Student: Which surface of the target, a macro domain-containing protein, does this 94-residue minibinder cover?

Target: MYVYKKAKLNIIQGDITKMEVDAVVNAANNTLLGGGGVDGAIHRAGGPTILEQCKKIGGCPTGEARITTAGNMPSKYVIHTVGPVYKDGRKGETKLLYNAYYNSMKLAKEYNLKTIAFPAISTGVYNYPKLEAGQIATKAVMDFIDKEDYIEEVNFVLFSEDNYLLYKKILDEKLNELE

Starting binder: MSKEEILESLIKKFAENPSEEVAKEIYDFALENEIEHFVLNDDIIEKYFPDFEAQEKFVDALVEYADKKYDDPEIKIFAYGLKELVEYLKVFSQ

Folding the sequences together gives this model.
Amino acid sequence: MYVYKKAKLNIIQGDITKMEVDAVVNAANNTLLGGGGVDGAIHRAGGPTILEQCKKIGGCPTGEARITTAGNMPSKYVIHTVGPVYKDGRKGETKLLYNAYYNSMKLAKEYNLKTIAFPAISTGVYNYPKLEAGQIATKAVMDFIDKEDYIEEVNFVLFSEDNYLLYKKILDEKLNELE
Amino acid sequence: MSKEEILESLIKKFAENPSEEVAKEIYDFALENEIEHFVLNDDIIEKYFPDFEAQEKFVDALVEYADKKYDDPEIKIFAYGLKELVEYLKVFSQ
């Protein structure tokens, strides 16, 4: 557990669909109609009302975020964000991934939500290098907290042990620099 | 028959008699009709592949076809996304 300004930052290896938070972030695709990986797990755990809402939204550009209720999951909302498919790092991928995290935080504030859980966006089949993605994710979250004194708790919920250990290393380094 | 009903009949066919040709039919039909999400949703996977061994066999057949047929990793997201979903469920849903 870490503290950055007034926010708790947690790194958790576990099932994001079980998180008791105001919003769970989904690593979605541009159609918002469901996908593999964590996207499929979220739709499965939440039930059909998530897909029904996503159909009405009609899609989401890369780097943006949209919100639905969470169906049968214990969270209140799902924030669907679309990270980039990684090519070579020269197609604007850094900014798009940053925007996915930042705009999710912004949308959570707009809906008066104080606790949020993120998966490791774009590091599955979208093939974003895990170290770079973790550095971008933590930077975007910390930049939002620097600008907006609102979010009380951010959870990085990671499926794999290697991502878990990587995020722990990243936050240890970033927060030791601040001390 | 709706495109979803046709796809479901192909999935049932694979579950009853797995083959490379039926995996091809499923993959290409889902992509051509933009209904990959139908296969990825929980009702279809559990209805026809009730244990993880069966799910992994289906996933492996789709991955093998995608790797053989296509070079574009974005086209292969359907197969590898399903592989990641089955792995996620295996770890956490038991």

Tutor: It covers the target's glycine-rich loop, Leu33 to Gly37, and the following helix bearing Ala41 and Arg44, along with Asp15, Lys87, Val125, Tyr126 and Phe159. The binder's sixth helix supplies most contacts. All structures and outcomes here are computed, and none is confirmed by experiment. Each variant is compared with the template, the best design so far.

Student: Does phenylalanine in place of His37, with leucine in place of Phe92, outperform the template?

Tutor: No, it is predicted to underperform badly. His37 rests on target Leu33, and Phe92 on target Gly14, Asp15 and Phe159. The variant has no reliable placement, so neither substitution can be singled out.

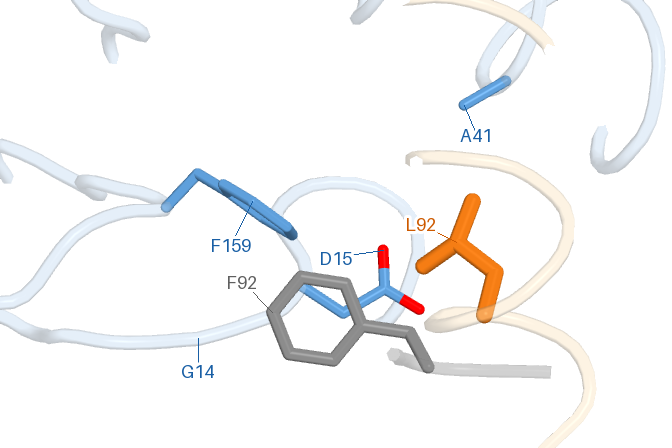
Leucine in place of Phe92 near target Gly14, Asp15 and Phe159, with the old side chain gray, the new orange and target residues blue. Throughout, dashed lines are the polar contacts of just the one model drawn; the discussion ignores those that don't recur across predictions.

Student: Would glutamate in place of Leu82 and methionine in place of Phe92 be a gain or a loss?

Tutor: A large predicted loss, with no dependable docking. Leu82 only grazes target Gly36. Charge there may be costly, as may removing the ring at 92.

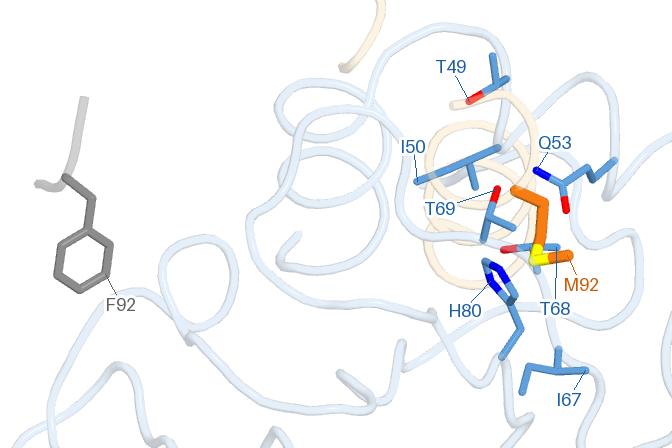
Methionine in place of Phe92, overlaid on the earlier pose, with target Thr49, Ile50 and Gln53.

Student: Before I order isoleucine in place of Leu40 and arginine in place of Glu74, do they hurt binding?

Tutor: Yes, predicted binding suffers greatly. Leu40's packing on target Gly35 and Glu74's salt bridge to target Lys87 both vanish, the latter plausibly because arginine repels lysine. A new bridge from binder Asp42 to target Arg44 doesn't compensate.

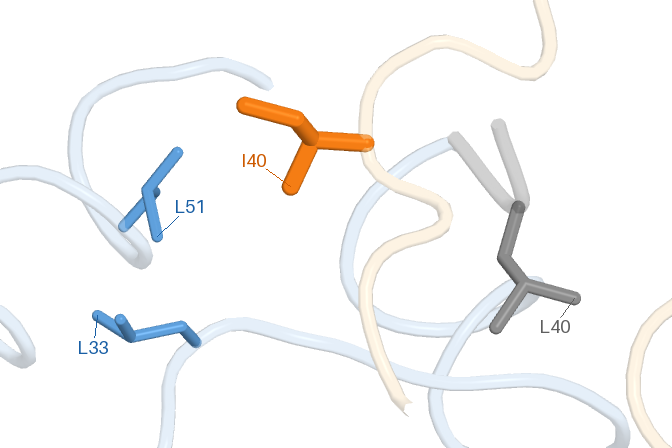
Isoleucine in place of Leu40, the old binder overlaid on the new pose, with target Leu33 and Leu51.

Student: Lysine in place of Ile77 and tyrosine in place of Phe92: tighter, looser or the same?

Tutor: Much looser, as modelled. Tyrosine keeps the ring's contacts and adds a hydrogen bond to target Gly14's backbone. But lysine retains only Val125 of the target's Val125 and Tyr126, and binder Glu74 loses its bridge. Positive charge may suit that hydrophobic patch poorly.

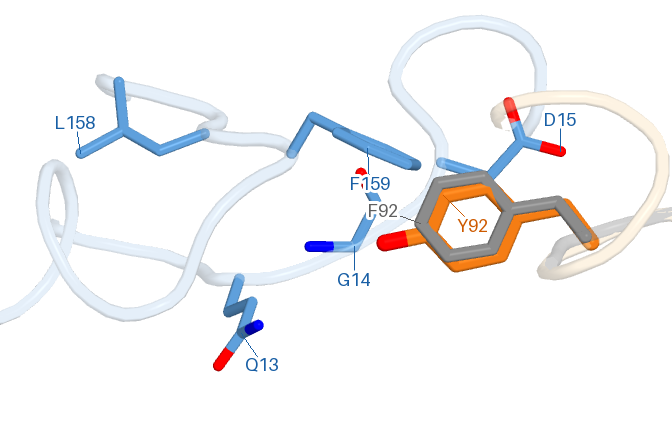
Tyrosine in place of Phe92, with target Gly14, Asp15 and Phe159.

Student: Do aspartate in place of Glu46 and methionine in place of Leu85 weaken or strengthen binding?

Tutor: They weaken it in the prediction. Aspartate keeps the salt bridge to target Arg44 but stops packing against it. Methionine keeps target Gly36 and Gly40 but loses Ala41, so branched leucine may fit better.

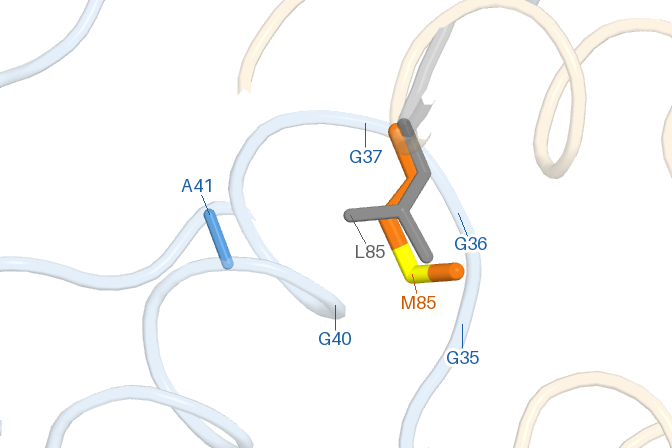
Methionine in place of Leu85, with target Gly36, Gly40 and Ala41.

Student: Does leucine in place of Glu46, with proline in place of Tyr80, beat the template?

Tutor: No, it computes as far worse, without a trustworthy pose. Leucine cannot form Glu46's bridge to target Arg44. Proline removes the ring lying against target Val125 and probably disturbs the binder's sixth helix.

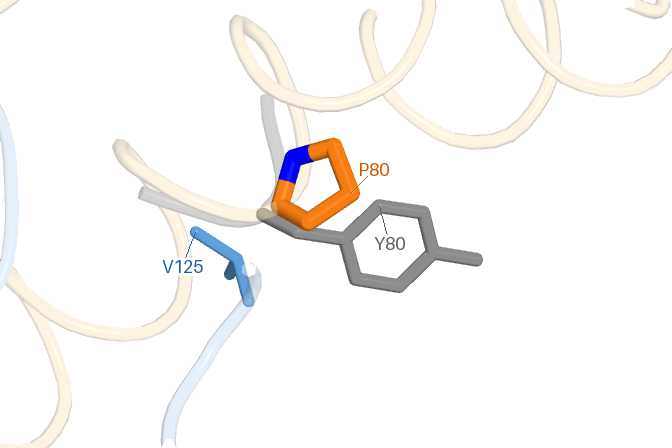
Proline in place of Tyr80, with target Val125.

Student: Is threonine in place of Glu74, with leucine in place of Tyr88, a gain or a loss?

Tutor: A large computed loss. Tyr88 hydrogen-bonds to target Asp15 and the Ile16 backbone, and nestles against Asp15, Val38, Ala41 and Phe159. Leucine, lacking ring and hydroxyl, keeps only Val38 and Phe159. Threonine merely brushes target Lys87, and binder Ile77 and Glu84 lose contacts around target Val125, though Glu84 gains target Gly37.

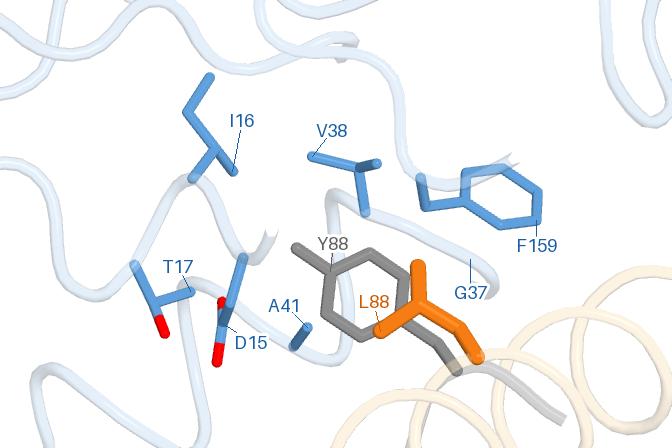
Leucine in place of Tyr88, with target Asp15, Ile16, Val38, Ala41 and Phe159.

Student: Would proline in place of Glu84 and phenylalanine in place of Tyr88 hurt?

Tutor: Yes, expected binding suffers severely, and no clear docking emerges. Glu84 contacts target Gly124 and Val125, hydrogen-bonding to the latter's backbone. Proline could kink the helix, while phenylalanine lacks Tyr88's hydrogen-bonding hydroxyl. Either might be responsible.

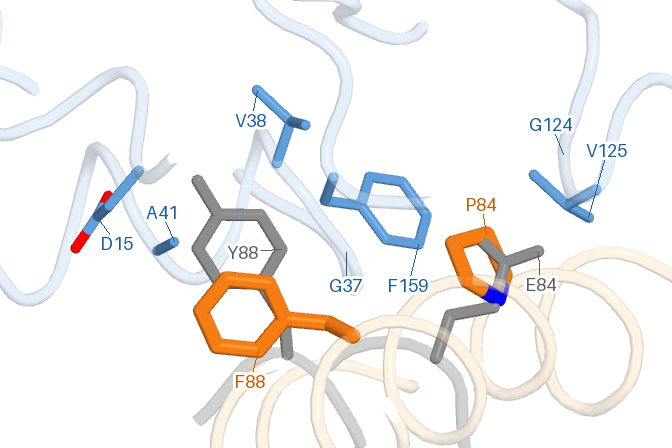
Proline in place of Glu84 and phenylalanine in place of Tyr88, with target Asp15, Val38, Val125 and Phe159.

Student: Your verdict on aspartate in place of His37 and glutamate in place of Tyr80: tighter, looser or the same?

Tutor: Far looser, by prediction. Residue 37 shifts from target Leu33 to Leu51, and glutamate scarcely reaches target Val125. Binder Leu40's packing and the bridges from Glu46 and Glu74 also go. Carboxylates are probably poor partners for these hydrophobic spots.

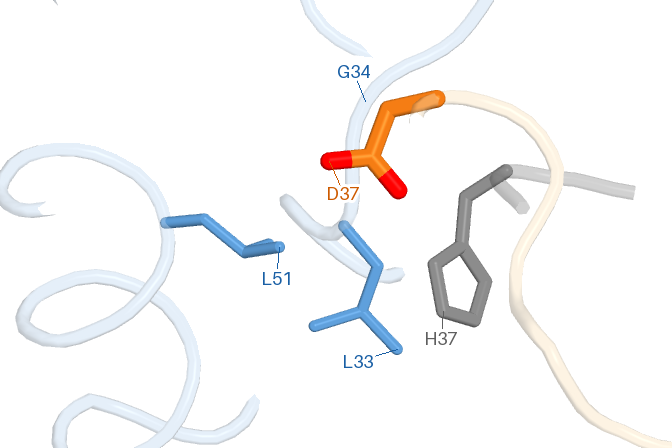
Aspartate in place of His37, with target Leu33, Gly34 and Leu51.

Student: Do aspartate in place of Glu46 and phenylalanine in place of Leu82 weaken or strengthen binding?

Tutor: They strengthen predicted binding, and both enter the template. Aspartate bridges to target Arg44 without glutamate's packing, phenylalanine skims target Gly36 as leucine does, and binder Glu74 gains packing on target Lys87. These contacts don't clearly explain the gain. It does suggest that methionine at 85 is the liability in the earlier aspartate variant.

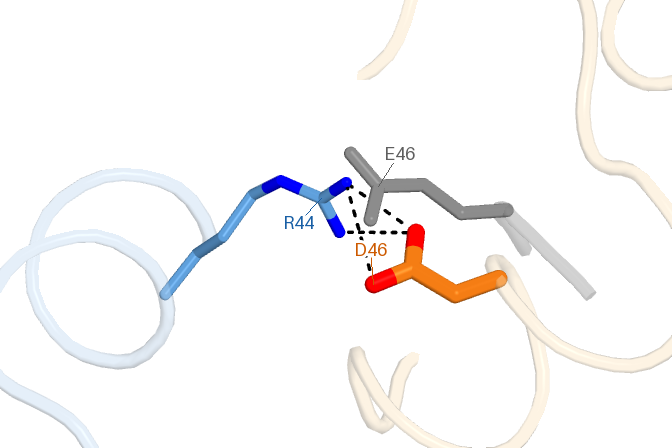
Aspartate in place of Glu46, with target Arg44.

Student: Does serine in place of Asp42, with alanine in place of Glu84, outperform this template?

Tutor: Yes, it is predicted to, and both are carried forward. Serine lies against target Arg44 as aspartate does. Alanine gives up target Gly124 and Val125, hydrogen bond included, and just grazes Gly37. Contacts alone don't explain this; perhaps alanine steadies the helix or avoids burying a charge.

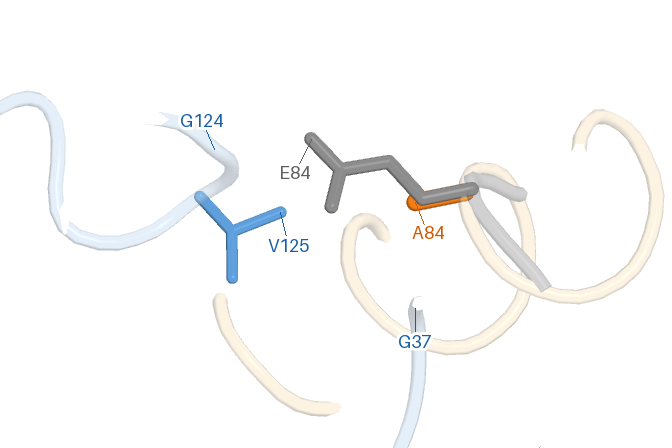
Alanine in place of Glu84, with target Gly37, Gly124 and Val125.

Student: Would glutamine in place of Glu34 and aspartate in place of His37 be a gain or a loss?

Tutor: A large modelled loss, leaving the placement uncertain. Glu34 sits in a loop without lasting target contact, so suspicion falls on aspartate beside target Leu33, though it never appears alone.

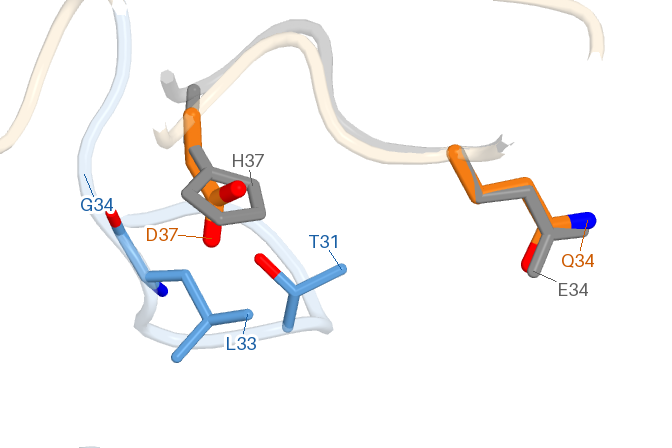
Glutamine in place of Glu34 and aspartate in place of His37, overlaid on the earlier pose, with target Thr31, Leu33 and Gly34.

Student: Before I order aspartate in place of Glu74 and tryptophan in place of Phe92, do they hurt?

Tutor: Yes, predicted binding falls sharply, with no convincing pose. Glu74 now lies against target Val85 and Lys87 and bridges to the latter. Aspartate may be too short for that, and tryptophan too bulky beside target Phe159.

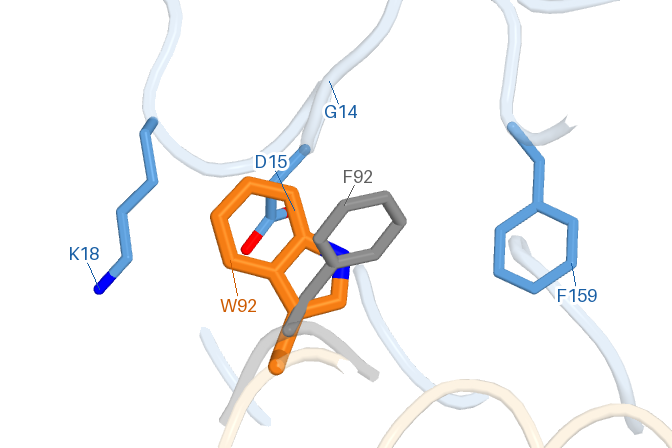
Tryptophan in place of Phe92, overlaid on the earlier pose, with target Gly14, Asp15, Lys18 and Phe159.

Student: Leucine in place of Ile77 and tyrosine in place of Phe92: tighter, looser or the same?

Tutor: Much looser in the prediction, and not reliably docked. Ile77 rests on target Tyr126. Both changes are conservative, so branching at 77 or an added hydroxyl at 92 may matter.

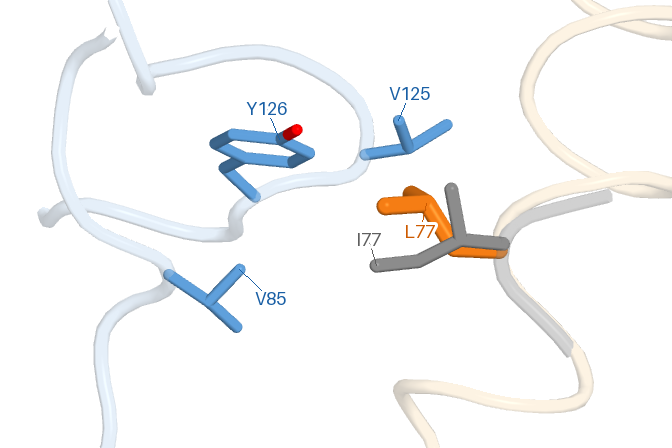
Leucine in place of Ile77, overlaid on the earlier pose, with target Val85, Val125 and Tyr126.

Student: Do leucine in place of Glu20 and glutamate in place of Asp46 weaken or strengthen binding?

Tutor: They weaken computed binding. Position 20, in the second helix, has no persistent target contact either way. Glutamate keeps the bridge and regains packing on target Arg44, so contacts don't explain the decline. Aspartate may be preferable, or leucine may unsettle the binder.

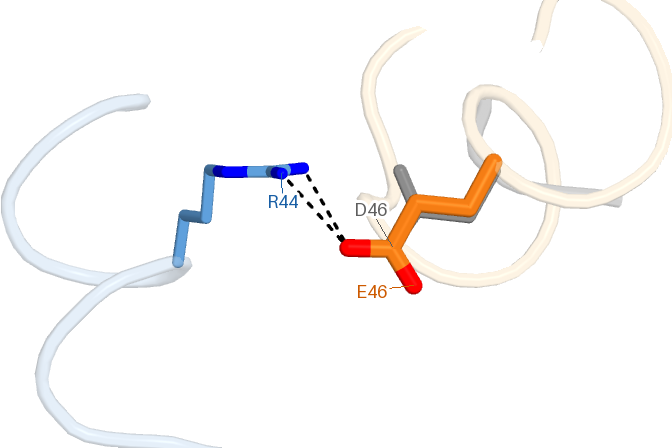
Glutamate in place of Asp46, with target Arg44.

Student: Does asparagine in place of Leu89, with methionine in place of Phe92, outperform the template?

Tutor: No, it is expected to do far worse. Asparagine nearly loses Leu89's contact with target Arg44. Methionine keeps Phe92's partners, and binder Leu85 gains target Gly37. The cost may lie in less hydrophobic surface at 89 or the missing ring at 92.

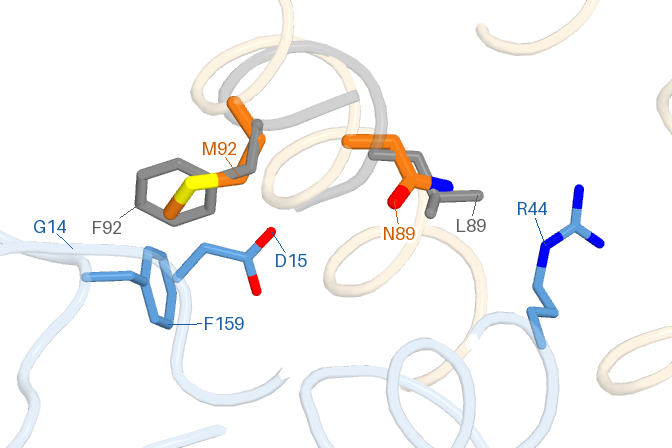
Asparagine in place of Leu89 and methionine in place of Phe92, with target Gly14, Asp15, Arg44 and Phe159.

Student: Which design is best overall?

Tutor: The one carrying Ser42, Asp46, Phe82 and Ala84. Its interface is confidently modelled, and its predicted binding is far better than the start's.

Final binder: MSKEEILESLIKKFAENPSEEVAKEIYDFALENEIEHFVLNSDIIDKYFPDFEAQEKFVDALVEYADKKYDDPEIKIFAYGFKALVEYLKVFSQ

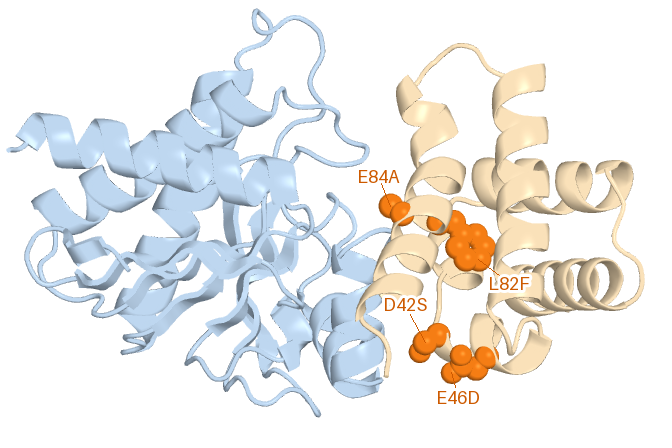
The final complex, with the target pale blue, the binder pale orange and side chains that differ from the start as orange spheres.

Student: So what does this target want?

Tutor: The predictions favor a largely hydrophobic helix face. Binder Tyr88 offers ring and hydroxyl around target Asp15, with binder Val91 and Phe92 against target Phe159. Binder Gly81 makes a backbone hydrogen bond to target Gly37, while Leu85 and Leu89 cover the adjoining target helix. Binder Ile77 and Tyr80 meet target Tyr126 and Val125, and binder His37 and Leu40 rest on the glycine-rich loop. Acids at binder 46 and 74 pair with target Arg44 and Lys87.

They also favor Asp46 together with Phe82, and small, uncharged residues at 42 and 84 together. They disfavor prolines in the sixth helix, charges facing hydrophobic patches, and replacing Glu74, Tyr88 or Phe92. Because every substitution comes with a partner, each single-position preference remains an inference.